# Mutating a nanobody against a bacterial enamine/imine deaminase

Our starting design is a nanobody modelled against a patch of loops on its target, a bacterial enamine/imine deaminase.

Here is the target: MKRLSTGKAPQAIGPYSQAIVSGDLVFVSGQLPINPDTGVISATDITTQTEQVIKNIRAILEEAGSSLSKVVKTTCYITNMLDFRAFNEVYAEYFTDKPARACVEVSKLPKNSLVEIEVIAER

And here is the nanobody: QLQLVESGGGLVQAGGSLRLSCTASGSIGSGGWFRQGPGKEREFVASIYFSDGSTYYVDSVKGRFTISRDNAKNTLYLQMNSLKSEDTAVYYCAADEEAEQQGFDHWGKGTRVTVSS

Backbone model:
């Protein structure tokens, strides 16, 4: 089991890792739309927030020697299903290999985020 | 809006000690320290929950650095002992009013620490 960390995505600041490599799989912690350079969420719309989340995931996967094309499972959390179409348009641009997916509406996400995504990928 | 002011940075010889302070304009639920060394990306150093004092550290500072807080003063501290040249960096205080460990909304301007050999 190997813990991963990269400054190109928001760093873990508590009892968790950005990602864990276990055997041939990479488990990436749920990513918020925090800009890793500023440390804050500046985007207020679902489209831009989803882009930042996926960029954070990609940076973590690249640190693991993986890529978005090796993602096998995504779990997506959004705070408003009215945003689903716009969320899905961005999602589809990045996850072109159609990994297994769950997407659910939740009452609230940390930092008042509109979206959070966690992934499992192969190395 | 929560404002954070760091103090205590300076020049210190290797093996020495330094204590950083960060005072907030209001209540803190969680706080932490980050640093950015020359030519490096900003990295997490330590964090603390203000409610119960639980702490987390990056491996490179465990046993040498201690984060602490004073709830009454809305202040967090970083005691840095056994300083090494690789600890040279600008140190940033960060905090949230709520105890969420998914990032910090508020950041100080930083205080420079230089460790000479």
């Amino acid at each position: 089991m190997k813990r991963l960390s990269t400054g190109k995505a928001p760093q873990a600041i508590g009892p968790y890792s950005q990602a864990i490599v276990s055997g041939d799989l990479v488990f990436v912690s749920g990513q918020l739309p925090i800009n890793p350079d500023t440390g804050v969420i500046s985007a207020t719309d679902i489209t831009t927030q989803t882009e930042q989340v996926i960029k954070n995931i990609r940076a973590i996967l690249e640190e693991a020697g993986s890529s978005l094309s090796k993602v096998v499972k995504t779990t997506c959390y959004i705070t408003n299903m009215l945003d689903f179409r716009a969320f899905n348009e961005v999602y589809a641009e990045y996850f072109t290999d159609k990994p297994a997916r769950a997407c659910v509406e939740v009452s609230k996400l940390p930092k008042n985020s509109l979206v959070e995504i966690e992934v499992i990928a192969e190395r | 809006q929560l404002q954070l002011v760091e103090s205590g940075g300076g020049l210190v010889q290797a093996g020495g000690s330094l204590r950083l302070s960060c005072t907030a304009s209001g209540s803190i639920g969680s706080g932490g320290w980050f640093r950015q060394g020359p030519g490096k990306e900003r990295e997490f150093v330590a964090s603390i929950y203000f409610s119960d004092g639980s702490t987390y550290y990056v491996d490179s500072v465990k046993g040498r650095f201690t984060i602490s807080r004073d709830n009454a003063k809305n202040t967090l501290y970083l005691q840095m002992n056994s300083l090494k040249s690789e600890d040279t960096a600008v140190y940033y205080c960060a905090a949230d009013e709520e105890a969420e460990q998914q990032g910090f909304d508020h950041w100080g301007k930083g205080t420079r620490v230089t460790v000479s050999s």

Every structure and outcome we discuss comes from prediction rather than measurement. Numbering runs sequentially along each chain, without an antibody scheme.

Look first at target I13. The binder's F34, F44 and F104 gather around it, while S47 hydrogen-bonds to its backbone. Then find target K111, which forms salt bridges with D96 and D105 in the binder's CDR3 loop. Each mutant is made from, and compared with, the best design so far, which we call the reference. All mutations are in the binder.

## G103M and D105K

As a variant of the reference, G103M with D105K is predicted to be a far weaker binder. The backbone of G103 hydrogen-bonds to target K111, and D105 pairs with its charge. The mutant has no reliable pose. Lysine facing lysine plausibly repels, though the added bulk at 103 may also matter.

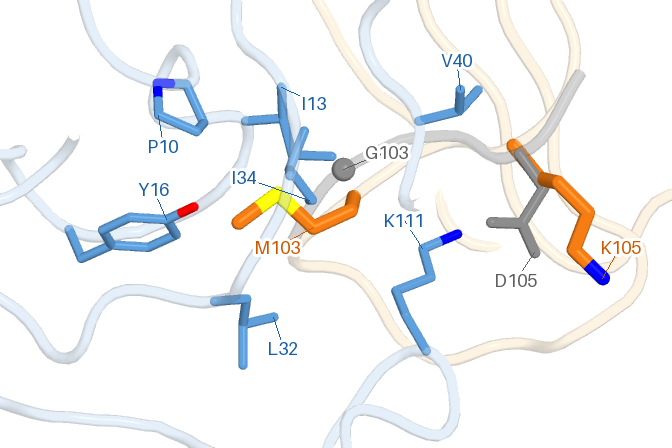
G103M and D105K near target I13, I34 and K111, with old side chains gray, new ones orange and target residues blue. The close-ups each come from a single predicted structure, whose polar contacts are dashed; only those that persist from model to model count as bonds in the text.

## E100S and Q101L

According to the model, E100S with Q101L increases binding. L101 keeps the backbone hydrogen bond to target Y16 and adds packing against target G14. S100 only grazes target K111, giving up glutamate's bond to that backbone, and binder R42 loses its bond to target T38. The new nonpolar contact may outweigh those losses, but we cannot separate the mutations. We carry both forward.

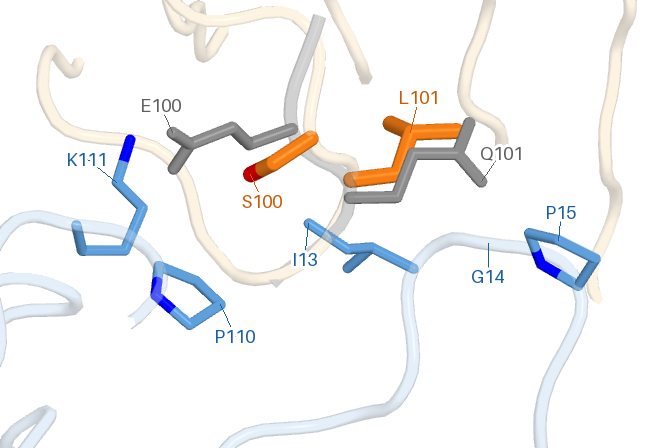
E100S and Q101L with target G14, P15 and K111.

## S47Y and Q102L

S47Y with Q102L performs far worse than the reference in prediction. Framework residue S47 bonds to the backbone of target I13, and Q102 rests against target P110. The mutant cannot be placed with confidence, perhaps because tyrosine is too large for serine's niche.

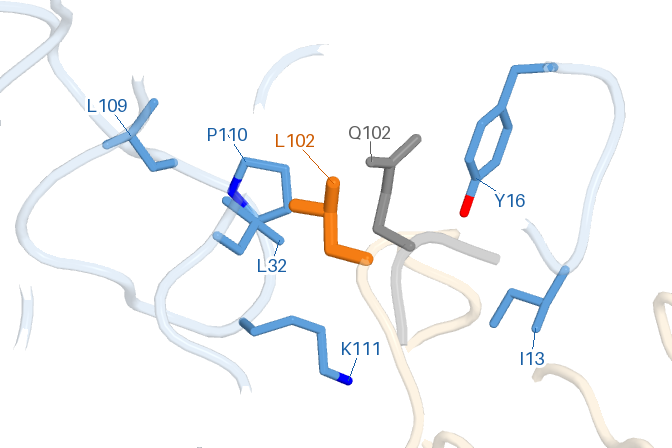
Q102L laid onto the reference pose, with target Y16, L32 and P110.

## Y56H and G103L

What Y56H with G103L produces is much weaker predicted binding. Y56, at the edge of CDR2, covers target G14 and P15, while G103 now skims target I13, I34 and K111. No dependable pose emerges. Histidine offers a smaller ring, and leucine may crowd glycine's spot.

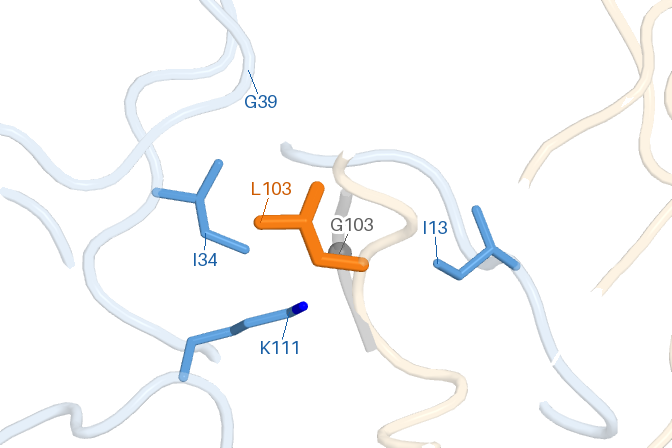
G103L with target I13, I34 and K111.

## L101R and G103H

Together, L101R and G103H make the modelled nanobody bind far worse. L101 lies against target G14, with G103 close to target I13, and the mutant's placement is uncertain. A charge may suit that uncharged surface poorly, or the loop may need glycine's flexibility.

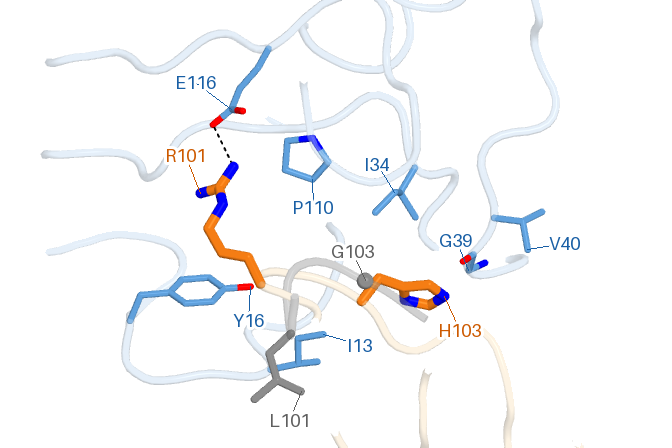
L101R and G103H with target I13, Y16 and I34.

## L101Y and D105R

The mutant with L101Y and D105R is a much weaker predicted binder. It replaces the leucine on target G14 and the aspartate paired with target K111, and finds no convincing pose. Again a positive residue at 105 suggests repulsion, though tyrosine could share the blame.

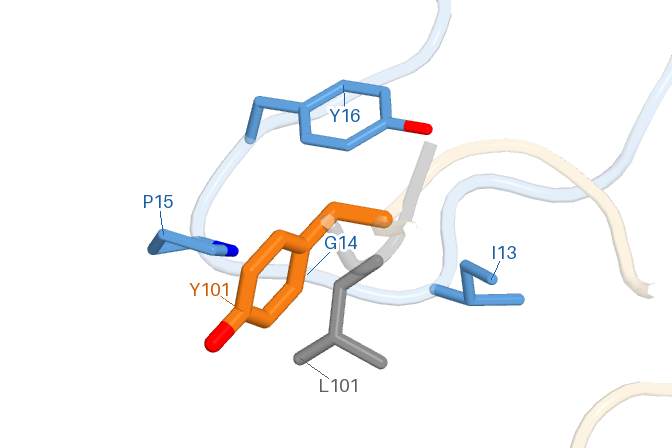
L101Y with target G14, P15 and Y16.

## Y56D and E98Q

In the model, Y56D with E98Q sharply decreases binding. In the reference, CDR3's E98 holds target K111 by both a salt bridge and a bond to its backbone. The new contacts are unresolved, but losing that charge, or the ring over target P15, is plausibly costly.

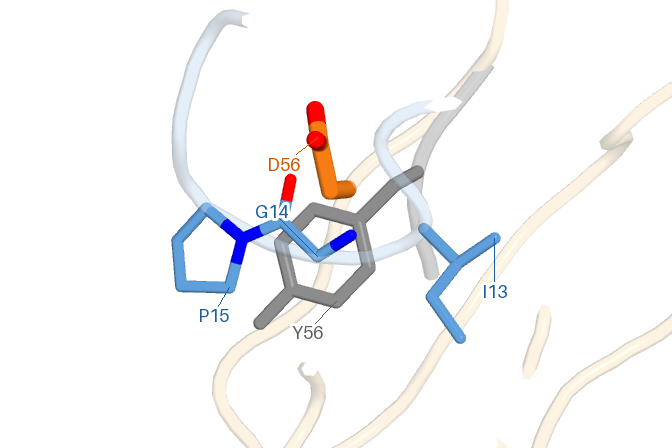
Y56D with target I13, G14 and P15.

## L101V and F104I

Against the target, L101V with F104I is expected to perform far worse than the reference. L101 touches target G14, and F104 touches target I13. Both positions stay hydrophobic, yet no trustworthy pose appears. Valine and isoleucine branch near the backbone, so reach and shape may matter.

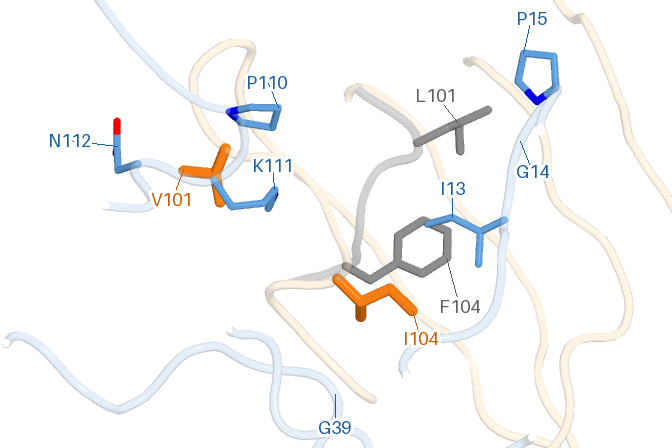
L101V and F104I laid onto the reference pose, with target I13, G14 and P15.

## D96S and F104M

D96S with F104M produces far weaker computed binding. D96 pairs with target K111, and F104 leans on target I13. Methionine remains nonpolar, whereas serine cannot form a salt bridge. That makes the lost charge a reasonable suspect, though we have no reliable pose to check.

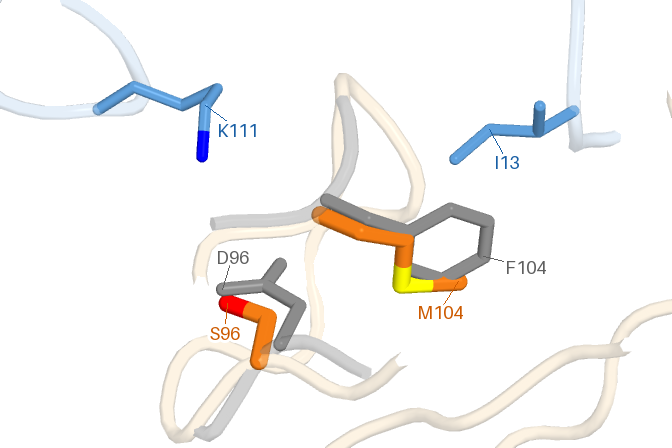
D96S and F104M with target I13 and K111.

## S47W and G103W

S47W and G103W are predicted to make the nanobody bind much worse. Two tiny residues close to target I13 become the largest available, and the model cannot settle on a placement. Crowding seems likely at either site.

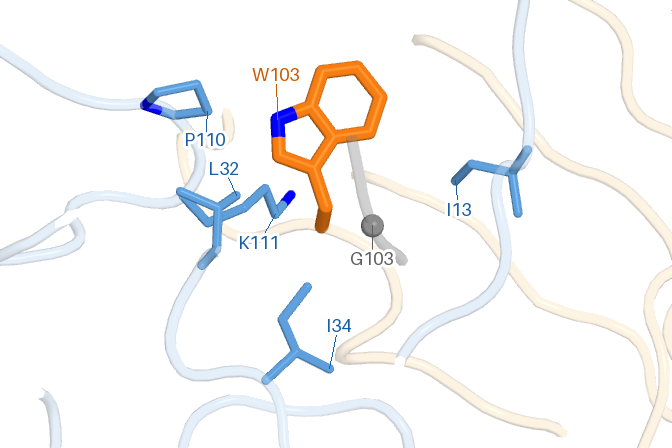
G103W laid onto the reference pose, with target I13, I34 and K111.

## Y56R and E98D

With Y56R and E98D, the nanobody is a far weaker binder in prediction. The ring over target G14 and P15 is gone, the acid reaching target K111 is shorter, and the pose is doubtful. Aspartate may fall short, or arginine may replace the ring poorly.

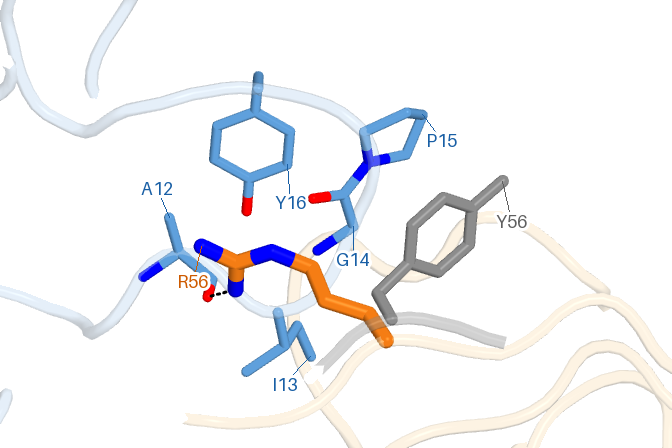
Y56R with target G14, P15 and Y16.

## S100F and L101D

According to the model, S100F with L101D decreases binding. S100 only brushes target K111, while L101 lies against target G14. The mutant's contacts are uncertain, but aspartate is costly to remove from water and probably suits leucine's site poorly.

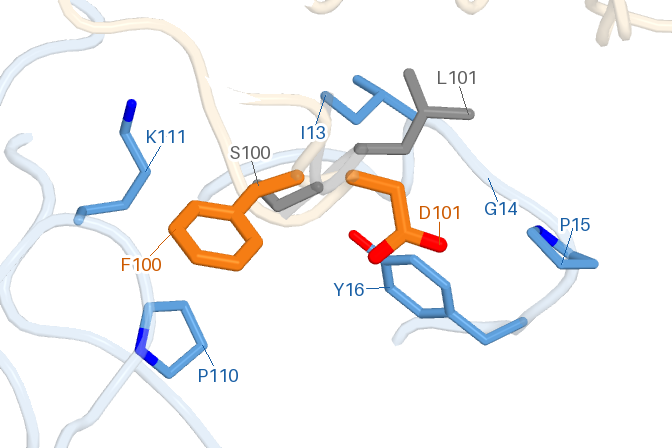
S100F and L101D with target G14, Y16 and K111.

## S30A and F104M

S30A with F104M performs far better than the reference in prediction. Position 30, in CDR1, makes no lasting target contact before or after. M104 packs against target I13, as phenylalanine does. Elsewhere, binder E98 gains packing against target P110 and K111, and binder Q102 against target Y16.

Flexible methionine may let CDR3 settle closer, although S30A could contribute indirectly. This also points toward D96S as the trouble in the earlier pairing with F104M. We carry S30A and F104M forward in the new reference.

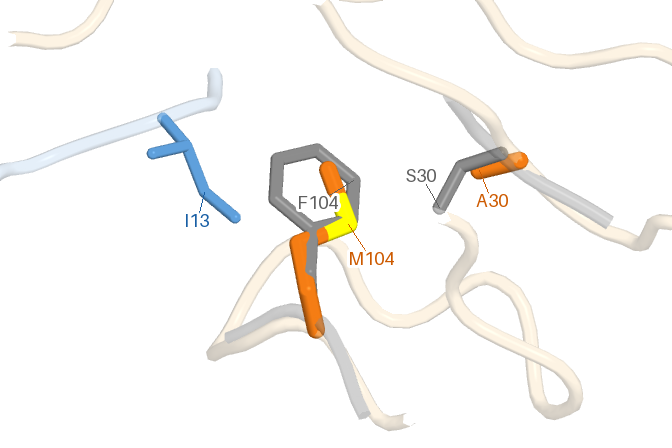
The S30A and F104M mutant, with target I13.

## S47V and Y56I

What S47V with Y56I gives us is much weaker predicted binding. Valine lacks the hydroxyl that bonds to the backbone of target I13, and isoleucine lacks the flat ring covering target G14 and P15. Either loss could explain why no firm pose forms.

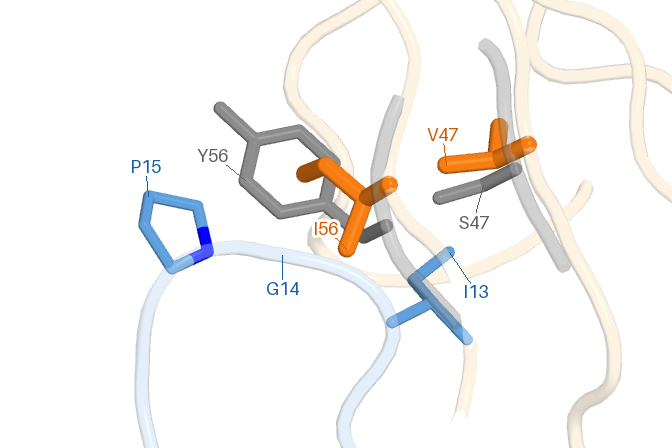
S47V and Y56I with target I13, G14 and P15.

## Q102Y and M104Y

Q102Y and M104Y make the modelled nanobody bind far worse. Here we do have a pose. Y102 keeps glutamine's contacts with target Y16 and P110 and adds target L32, while Y104 still meets target I13. Binder E98 loses its packing against target P110, but the contacts hardly explain so large a drop.

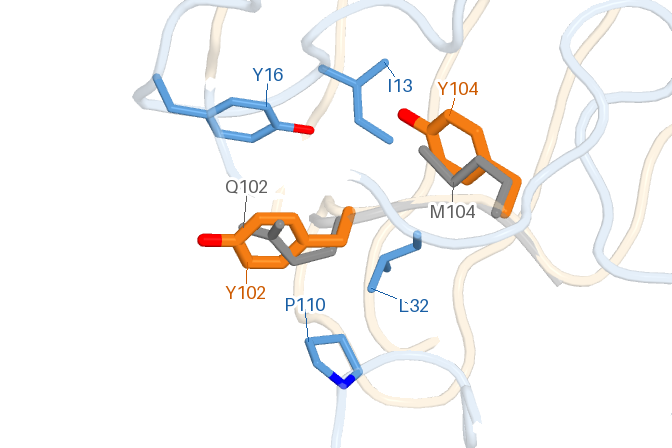
Q102Y and M104Y with target I13, Y16, L32 and P110.

## S100I and L101I

As a variant of the reference, S100I with L101I is expected to be a much weaker binder. L101 now touches both target I13 and G14, while S100 skirts target P110 and K111. The mutant lacks a credible pose, perhaps because adjacent side chains branching near the backbone constrain the loop.

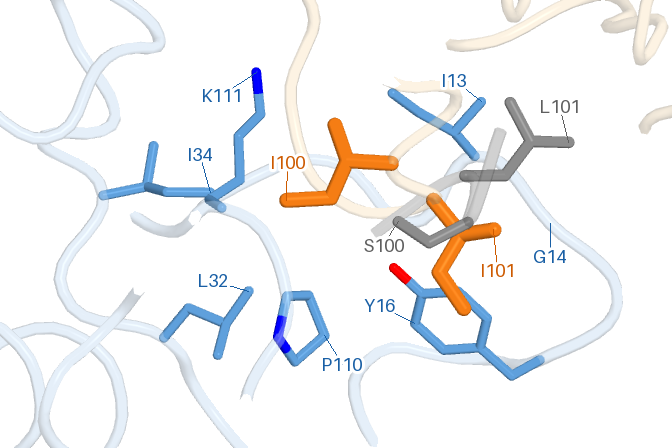
S100I and L101I with target I13, G14 and P110.

## D96S and G103D

In the model, D96S with G103D greatly decreases binding. Both original residues engage target K111, D96 through its charge and G103 through its backbone. The mutant's placement is unreliable despite an unchanged net charge, which suggests that an acid at 103 cannot simply stand in for one at 96.

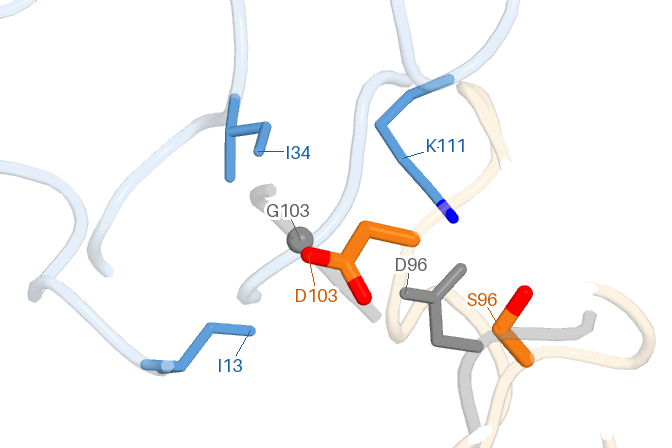
D96S and G103D laid onto the reference pose, with target I13, I34 and K111.

## S100N and M104E

Against the target, S100N with M104E is computed to perform far worse than the reference. S100 makes little contact, whereas M104 sits on target I13. We get no dependable pose, and a charge beside that hydrophobic side chain is the likelier problem.

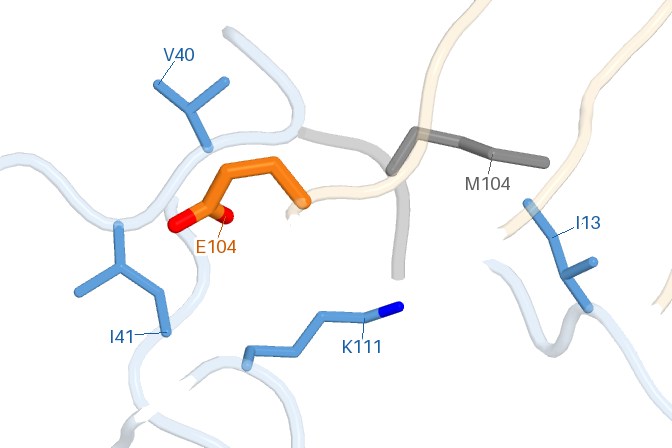
M104E with target I13, V40 and K111.

## S100L and M104S

S100L with M104S produces much weaker predicted binding. Serine is probably too short and polar to cover target I13 as methionine does. The new contacts are uncertain, but leucine at the lightly engaged position 100 apparently offers no rescue.

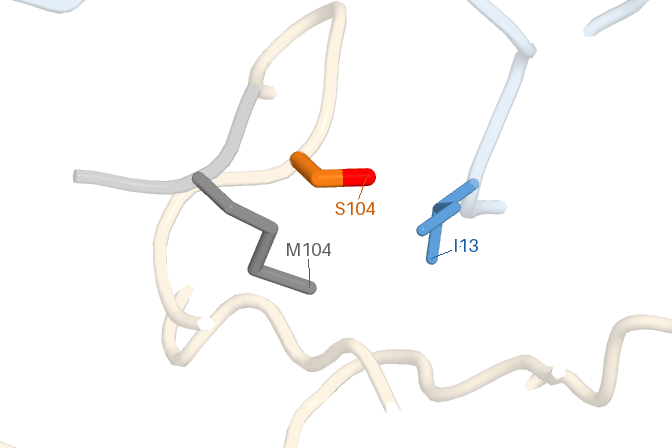
M104S with target I13.

## S30A, E100S, Q101L and F104M together

Our best design carries these four mutations. Its predicted binding is far better than the starting design's, and its modelled interface is moderately confident.

Here is its sequence: QLQLVESGGGLVQAGGSLRLSCTASGSIGAGGWFRQGPGKEREFVASIYFSDGSTYYVDSVKGRFTISRDNAKNTLYLQMNSLKSEDTAVYYCAADEEASLQGMDHWGKGTRVTVSS

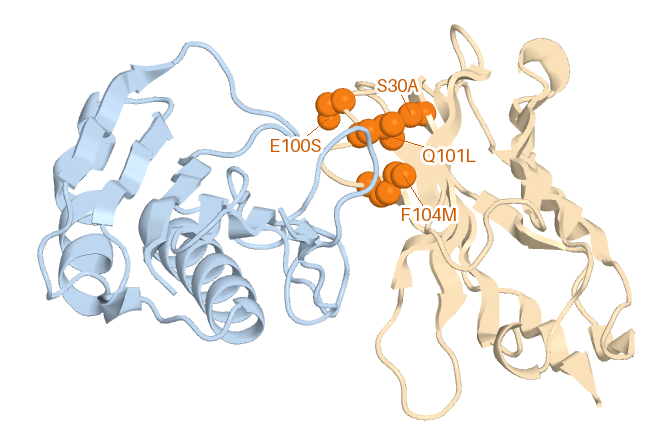
The whole final complex, with the target pale blue, the binder pale orange and side chains that differ from the start as orange spheres.

So what does this target want? Because the mutations come in pairs, preferences at single positions are inferences.

Around target I13, the predictions favor a nonpolar cradle of binder F34, F44, L101 and M104, with small S47 bonding to the target backbone. Next door, they favor the ring of binder Y56 over target G14 and P15, and binder Q102 against target Y16 and P110.

Around target K111, they favor acids at binder positions 96, 98 and 105, plus glycine at 103. Binder E41, R42 and W107 add further contacts, though they, like F34 and F44, are never varied.

To stay with what the predictions favor, avoid bulk at binder positions 47 and 103, and keep the tyrosine at 56. Avoid charge or branching near the backbone at 101 and 104, and polar side chains at 104. And do not neutralize or reverse the acids that surround the target's lysine.